# Reshaping a minibinder for an actinomycete phosphopantetheine attachment site

The target is a phosphopantetheine attachment site from Actinomycetes.

Target sequence: MIDTSTGSTPQPAFDPAPRQPTAESLARWLVQHVAAYTRLSADAIDRTAPLTGYGLDSVAALSLCGDIEDEFDLAVEPTVAWDHPTVEALVAYLLDALGPRPETA

Starting minibinder: SPKEIFYRESKRELYRLAKEAMELIPEAADYVDESDIEELESIFDSIKNLQEKVKNTDFEKLKFMIKLLIKDVKANIENLKERFANQ

Every structure and binding effect described here is a computational prediction rather than a measurement.

## Helices 1 and 2 against the target

The first candidate combines K11S and L50K, and the pair is predicted to reduce affinity sharply. In the starting design, binder K11 on helix 1 forms a salt bridge with target E77 and rests against target P78, while binder L50 on helix 2 makes no lasting contact. The variant yields no reliable bound structure. Serine is too short and lacks the charge to replace that bridge, though lysine at 50 could also disturb the binder's fold. The starting design remains the parent sequence.

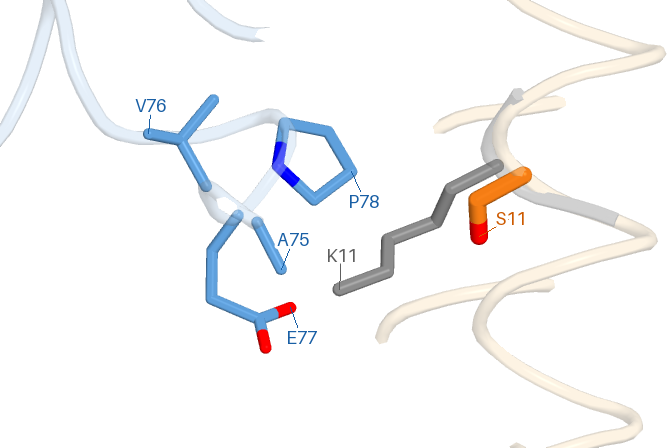
K11S laid onto the earlier pose near target V76, E77 and P78, with the old side chain gray, the new one orange and target residues blue. In every panel, a dashed line is a polar contact in that particular model; only those that persist from model to model count as bonds in the text.

With Y15F and N76H, predicted binding deteriorates relative to the parent sequence. Binder Y15 lies across target L62, C65, G66, E69 and P78 and hydrogen-bonds to the backbone of target V76. Phenylalanine keeps the packing but lacks the hydroxyl, and binder K11 takes over the backbone bond. Position 76, on binder helix 3, has no steady contact before or after. Either change could be responsible, and neither is kept.

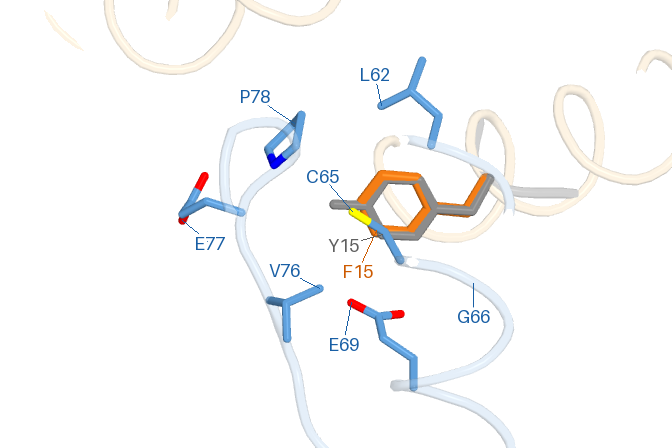
Y15F beside target L62, C65, G66, E69, V76 and P78.

The F44D variant is predicted to bind far less strongly than the parent sequence. Binder F44, on helix 2, sits against target V59 and L62, and with aspartate there the model finds no convincing way to dock. A carboxylate pressed onto these hydrophobic side chains would give up its water without gaining a partner, a likely reason for the loss.

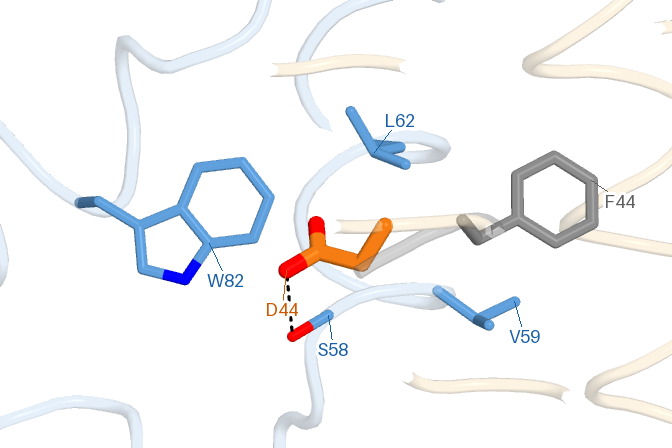
F44D near target S58, V59, L62 and W82.

Taken together, D45V and I47S appear to disfavor binding in the model. On helix 2, binder D45 hydrogen-bonds to target S58, and binder I47 nestles against target L62 and P78. Valine cannot make that bond and serine offers little nonpolar surface, so both merely graze their former partners. Either loss could matter, and the pair is dropped.

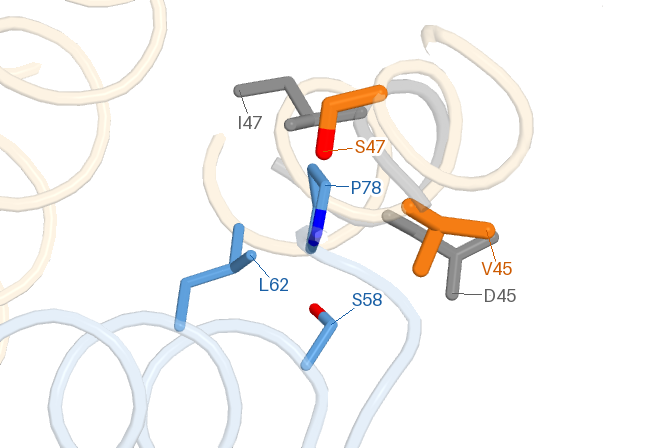
I47S and D45V facing target S58, L62 and P78.

Q51M sends predicted binding down against the parent sequence. Binder Q51, also on helix 2, leans on target E77, whereas methionine finds no steady partner. Other contacts rearrange: binder K11 trades target E77 for E69 and the V76 backbone, binder L14 reaches target L62, and binder I47 leaves target L62 and P78. A polar amide may simply be a better neighbor for the glutamate in this pose.

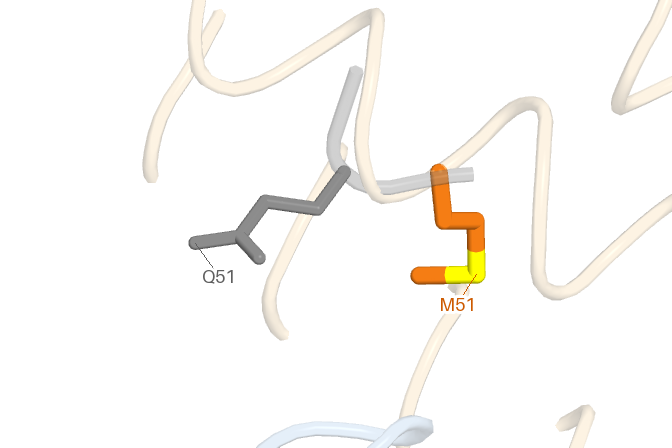
Q51M with the old binder laid onto the new pose, where no target residue is close enough to draw.

## Along helix 1 and the neighboring helix

Should Y7L and K19E be adopted, the target is expected to be held far more weakly. Both sit on helix 1. Binder Y7 contacts and hydrogen-bonds to target E77. Binder K19 lies along target S63 and G66, makes a backbone hydrogen bond with S63, and forms salt bridges with target D67 and D70. The variant has no dependable pose. Leucine removes a hydrogen bond and glutamate would face two like charges, but this candidate cannot separate the effects.

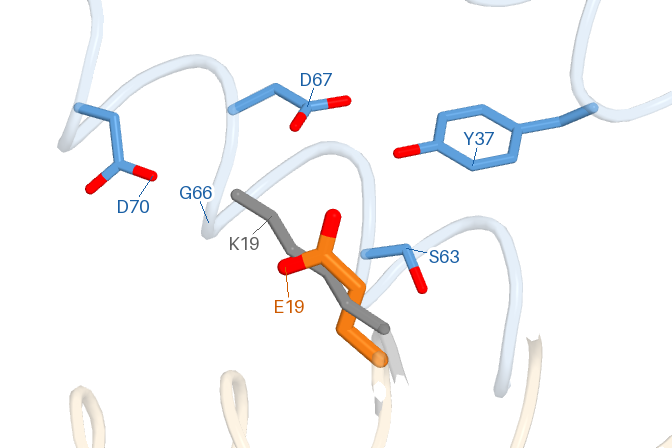
K19E laid onto the earlier pose near target S63, G66, D67 and D70.

A21F with E41D is modelled as an affinity-reducing combination. Binder A21 on helix 1 only brushes target V59, and phenylalanine makes fuller contact with it. On helix 2, binder E41 sits close to the like charge of target D57, and aspartate preserves that mismatch. The contacts do not explain the decline, and the parent sequence stays.

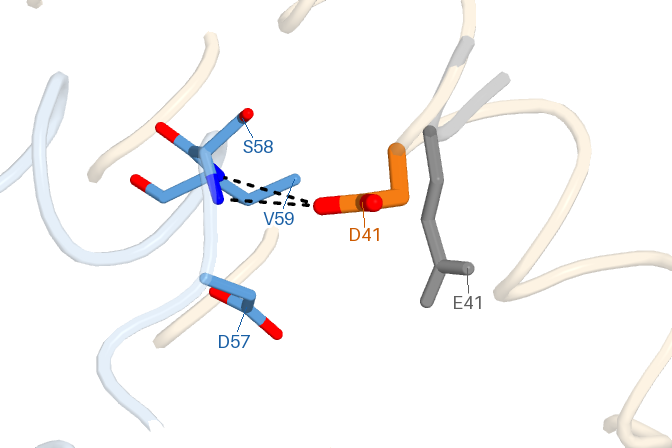
E41D near target D57, S58 and V59.

For K19S, predicted binding deteriorates steeply. No credible complex emerges, and this time the change at binder position 19 stands alone. Serine is polar, but it has neither the reach nor the positive charge to engage target D67 and D70. The lysine's salt bridges, perhaps along with the packing of its long stem, seem to anchor the binder.

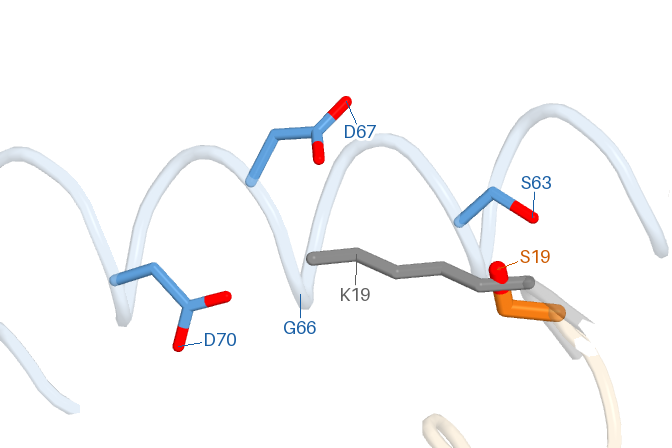
K19S laid onto the earlier pose beside target S63, G66, D67 and D70.

The P26L variant is predicted to bind more strongly than the parent sequence. Binder P26, toward the end of helix 1, scarcely reaches target R39, whereas leucine settles against both target Y37 and R39. Binder M22 also gains contact with target S63, and binder F44 with target S58. Leucine probably suits the aromatic ring and the nonpolar stem of the arginine, and replacing proline may steady the helix too. P26L enters the parent sequence.

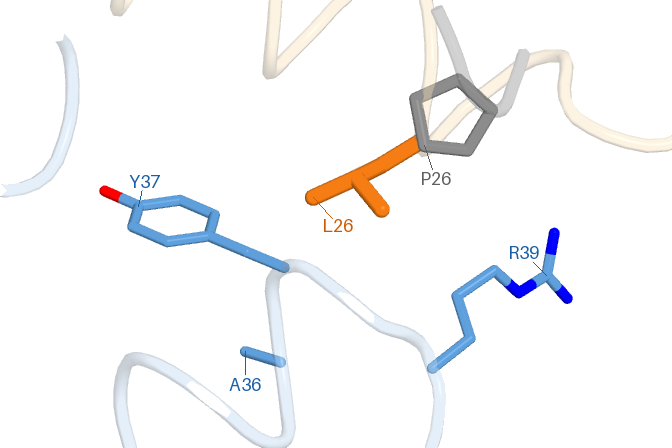
P26L with the old binder laid onto the new pose, beside target A36, Y37 and R39.

Together, Y15F and M22K appear roughly binding-neutral in the model. Binder F15 again keeps the tyrosine's packing while binder K11 picks up the target V76 backbone. Binder M22, on helix 1, covers target Y37, V59, A60 and S63. Lysine retains the first three, presumably through its hydrocarbon stem, and adds a salt bridge to target D57. Gains and losses may cancel, and neither change is carried forward.

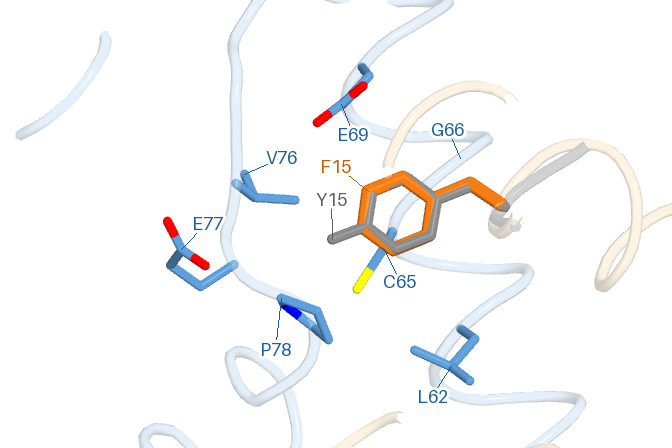
Y15F among target L62, C65, G66, E69, V76 and P78.

## Helix 2 and the middle of helix 1

E39A takes predicted binding far below that of the parent sequence. Neither glutamate nor alanine at this helix 2 position holds a steady target contact, yet the pose shifts. Binder F44 leaves target S58 and V59, and binder E41 moves away from target D57. Meanwhile, binder K11 gains target E69 and the V76 backbone, and binder L14 meets target L62. The effect looks indirect, and the contacts do not account for its size.

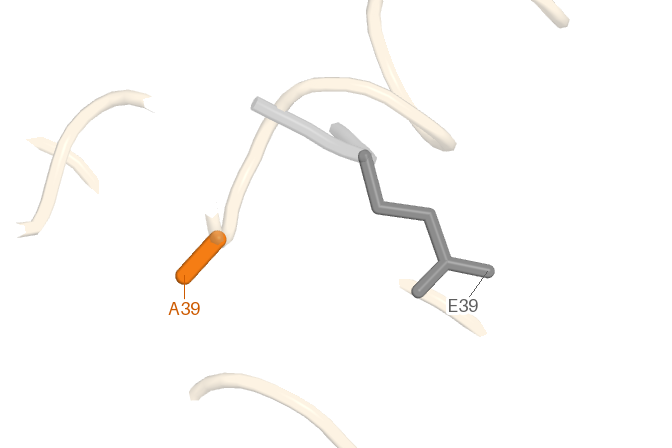
E39A with the old binder laid onto the new pose, and no target residue near enough to show.

Should Y15I and F44V be adopted, the target is expected to be held more tightly. Two aromatic side chains shrink, and the pose shifts. Binder I15 keeps only target G66 from the tyrosine's broad footprint, while binder V44 gives up the phenylalanine's contacts with target S58, V59 and L62. Binder K11 leaves target E77 and P78 for a salt bridge with E69 and a hydrogen bond to the V76 backbone. Binder L14 gains target L62, and binder Y7 loses its packing against target E77.

Removing bulk may let the helices seat differently, though neither change can claim the credit alone. Similar K11 and L14 contacts arise with Q51M and E39A, so they are not enough to explain the gain. Both changes join P26L in the parent sequence.

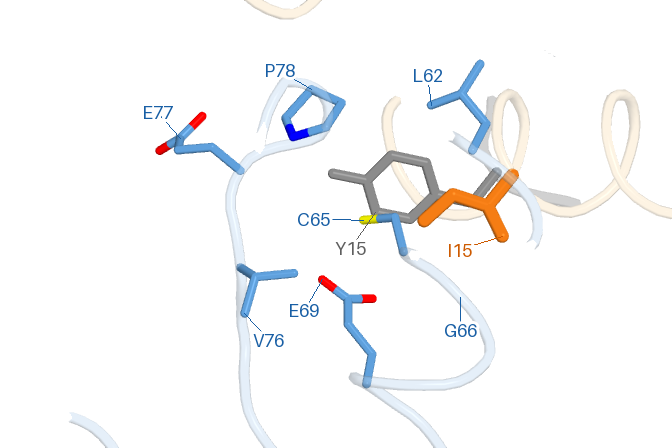
Y15I near target L62, C65, G66, E69, V76 and P78.

## Helix 1 and helix 3

M22L is predicted to be a roughly affinity-neutral change. Binder M22 now rests on target Y37, V59 and A60, and leucine keeps the first two. As with lysine earlier, a side chain with enough hydrocarbon to cover Y37 and V59 seems sufficient. Methionine stays.

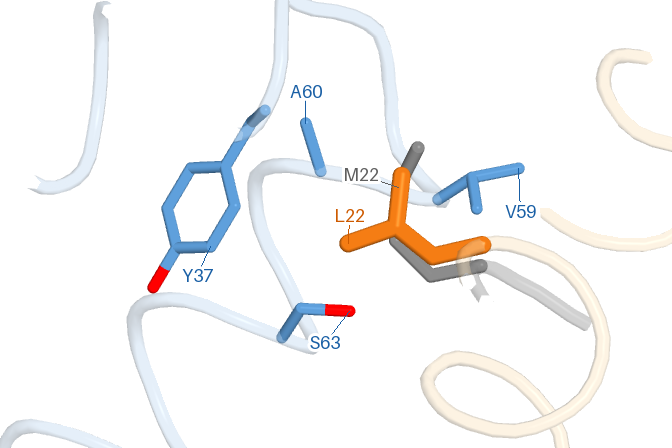
M22L beside target Y37, V59, A60 and S63.

With K19Y and F64Y, predicted binding deteriorates sharply. In the parent sequence, binder K19 still bridges target D67 and D70, while binder F64 on helix 3 just skims target T79. The variant cannot be placed on the target with confidence. Tyrosine at 19 supplies bulk without charge, which fits the earlier losses there, although the added hydroxyl at 64 may contribute.

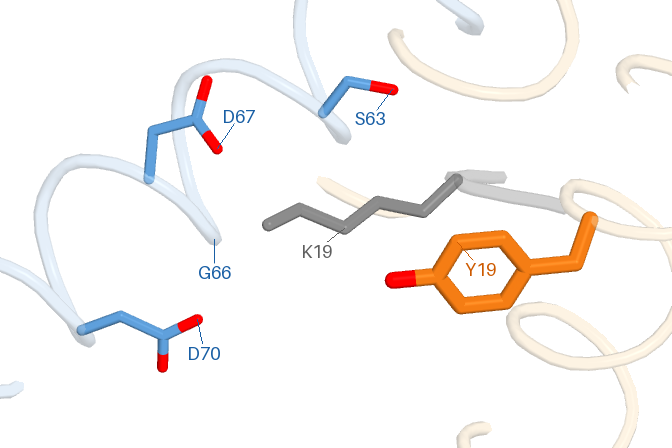
K19Y laid onto the earlier pose near target S63, G66, D67 and D70.

The K11W variant is modelled as binding less strongly than the parent sequence. Binder K11 exchanges its salt bridge to target E69 and its bond to the V76 backbone for a tryptophan resting on target P78. Binder I15 moves from target G66 to P78, binder A18 gains a backbone hydrogen bond with target S63, and binder L26 picks up target Y37. However, binder Y7 loses its bond to target E77 and binder K19 leaves target G66. The added packing apparently cannot repay the lost polar contacts.

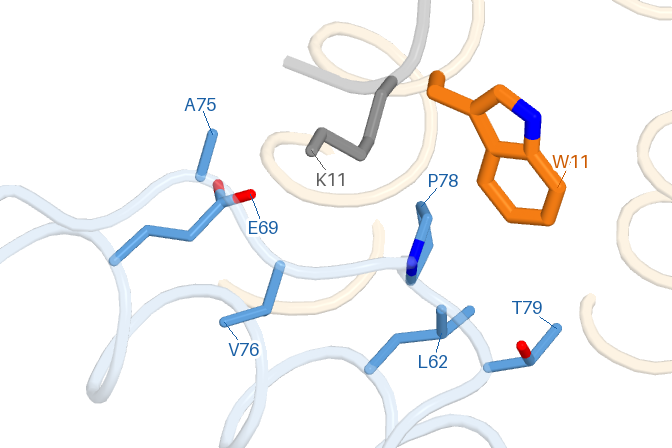
K11W near target E69, V76, P78 and T79.

On its own, K19A appears to disfavor binding strongly in the model. Alanine cannot reproduce the lysine's packing along target S63 and G66 or its bridges to target D67 and D70, and no trustworthy pose remains. Since alanine is comfortable in a helix, the missing interactions are the likelier cause.

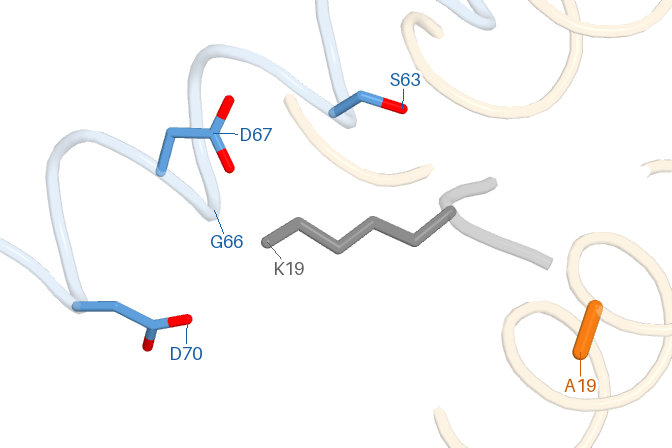
K19A laid onto the earlier pose beside target S63, G66, D67 and D70.

E27D leaves predicted binding about flat against the parent sequence. Neither side chain at this helix 1 position engages the target steadily, and the charge is unchanged, so there is probably little for the target to sense. E27 is retained.

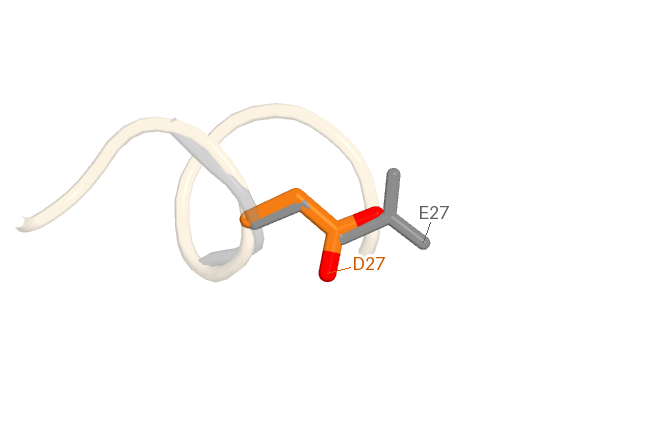
E27D, with no target residue close enough to draw.

## The whole interface

The best design carries Y15I, P26L and F44V. It is predicted to bind far better than the starting design, with a confidently modelled interface.

Final sequence: SPKEIFYRESKRELIRLAKEAMELILEAADYVDESDIEELESIVDSIKNLQEKVKNTDFEKLKFMIKLLIKDVKANIENLKERFANQ

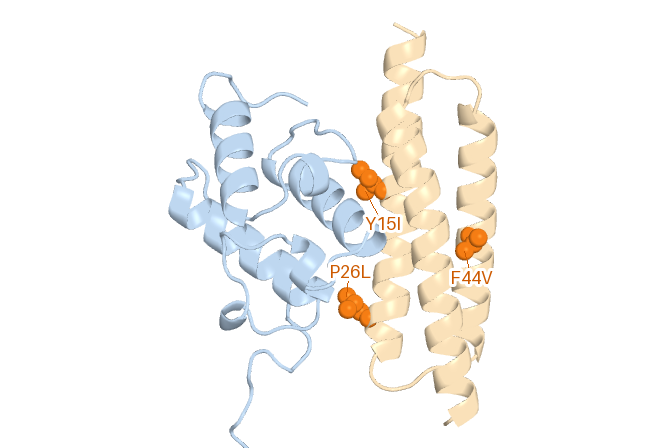
The final complex, with the target pale blue, the binder pale orange and the side chains that differ from the start as orange spheres.

In this model, binder helices 1 and 3 carry the interface. On helix 3, binder M65, L68 and L69 together cover target S58, V59, L62, P78, T79 and W82. Binder K61 forms a salt bridge with target D83, and binder D72 hydrogen-bonds to target S58 despite lying near the like charge of D57. In the loop after helix 1, binder D30 pairs with target R39. None of these binder positions is varied here, so their preferences remain untested.

The predictions favor positive charge facing the target's acidic residues: above all lysine at binder position 19 for target D67 and D70, and also lysine at 11 for target E69. Binder Y7 adds a hydrogen bond to target E77. They favor nonpolar packing along helix 1, with binder L14 and A18 on target L62, methionine or leucine at 22 over target Y37 and V59, and leucine at 26 against target R39. Compact isoleucine at 15 and valine at 44 are favored as a pair over the original aromatics.

They argue against replacing binder K19 or putting tryptophan at 11. In the earlier pose they also disfavor aspartate at 44, methionine at 51 and alanine at 39, a position that matters even without a steady contact with the target.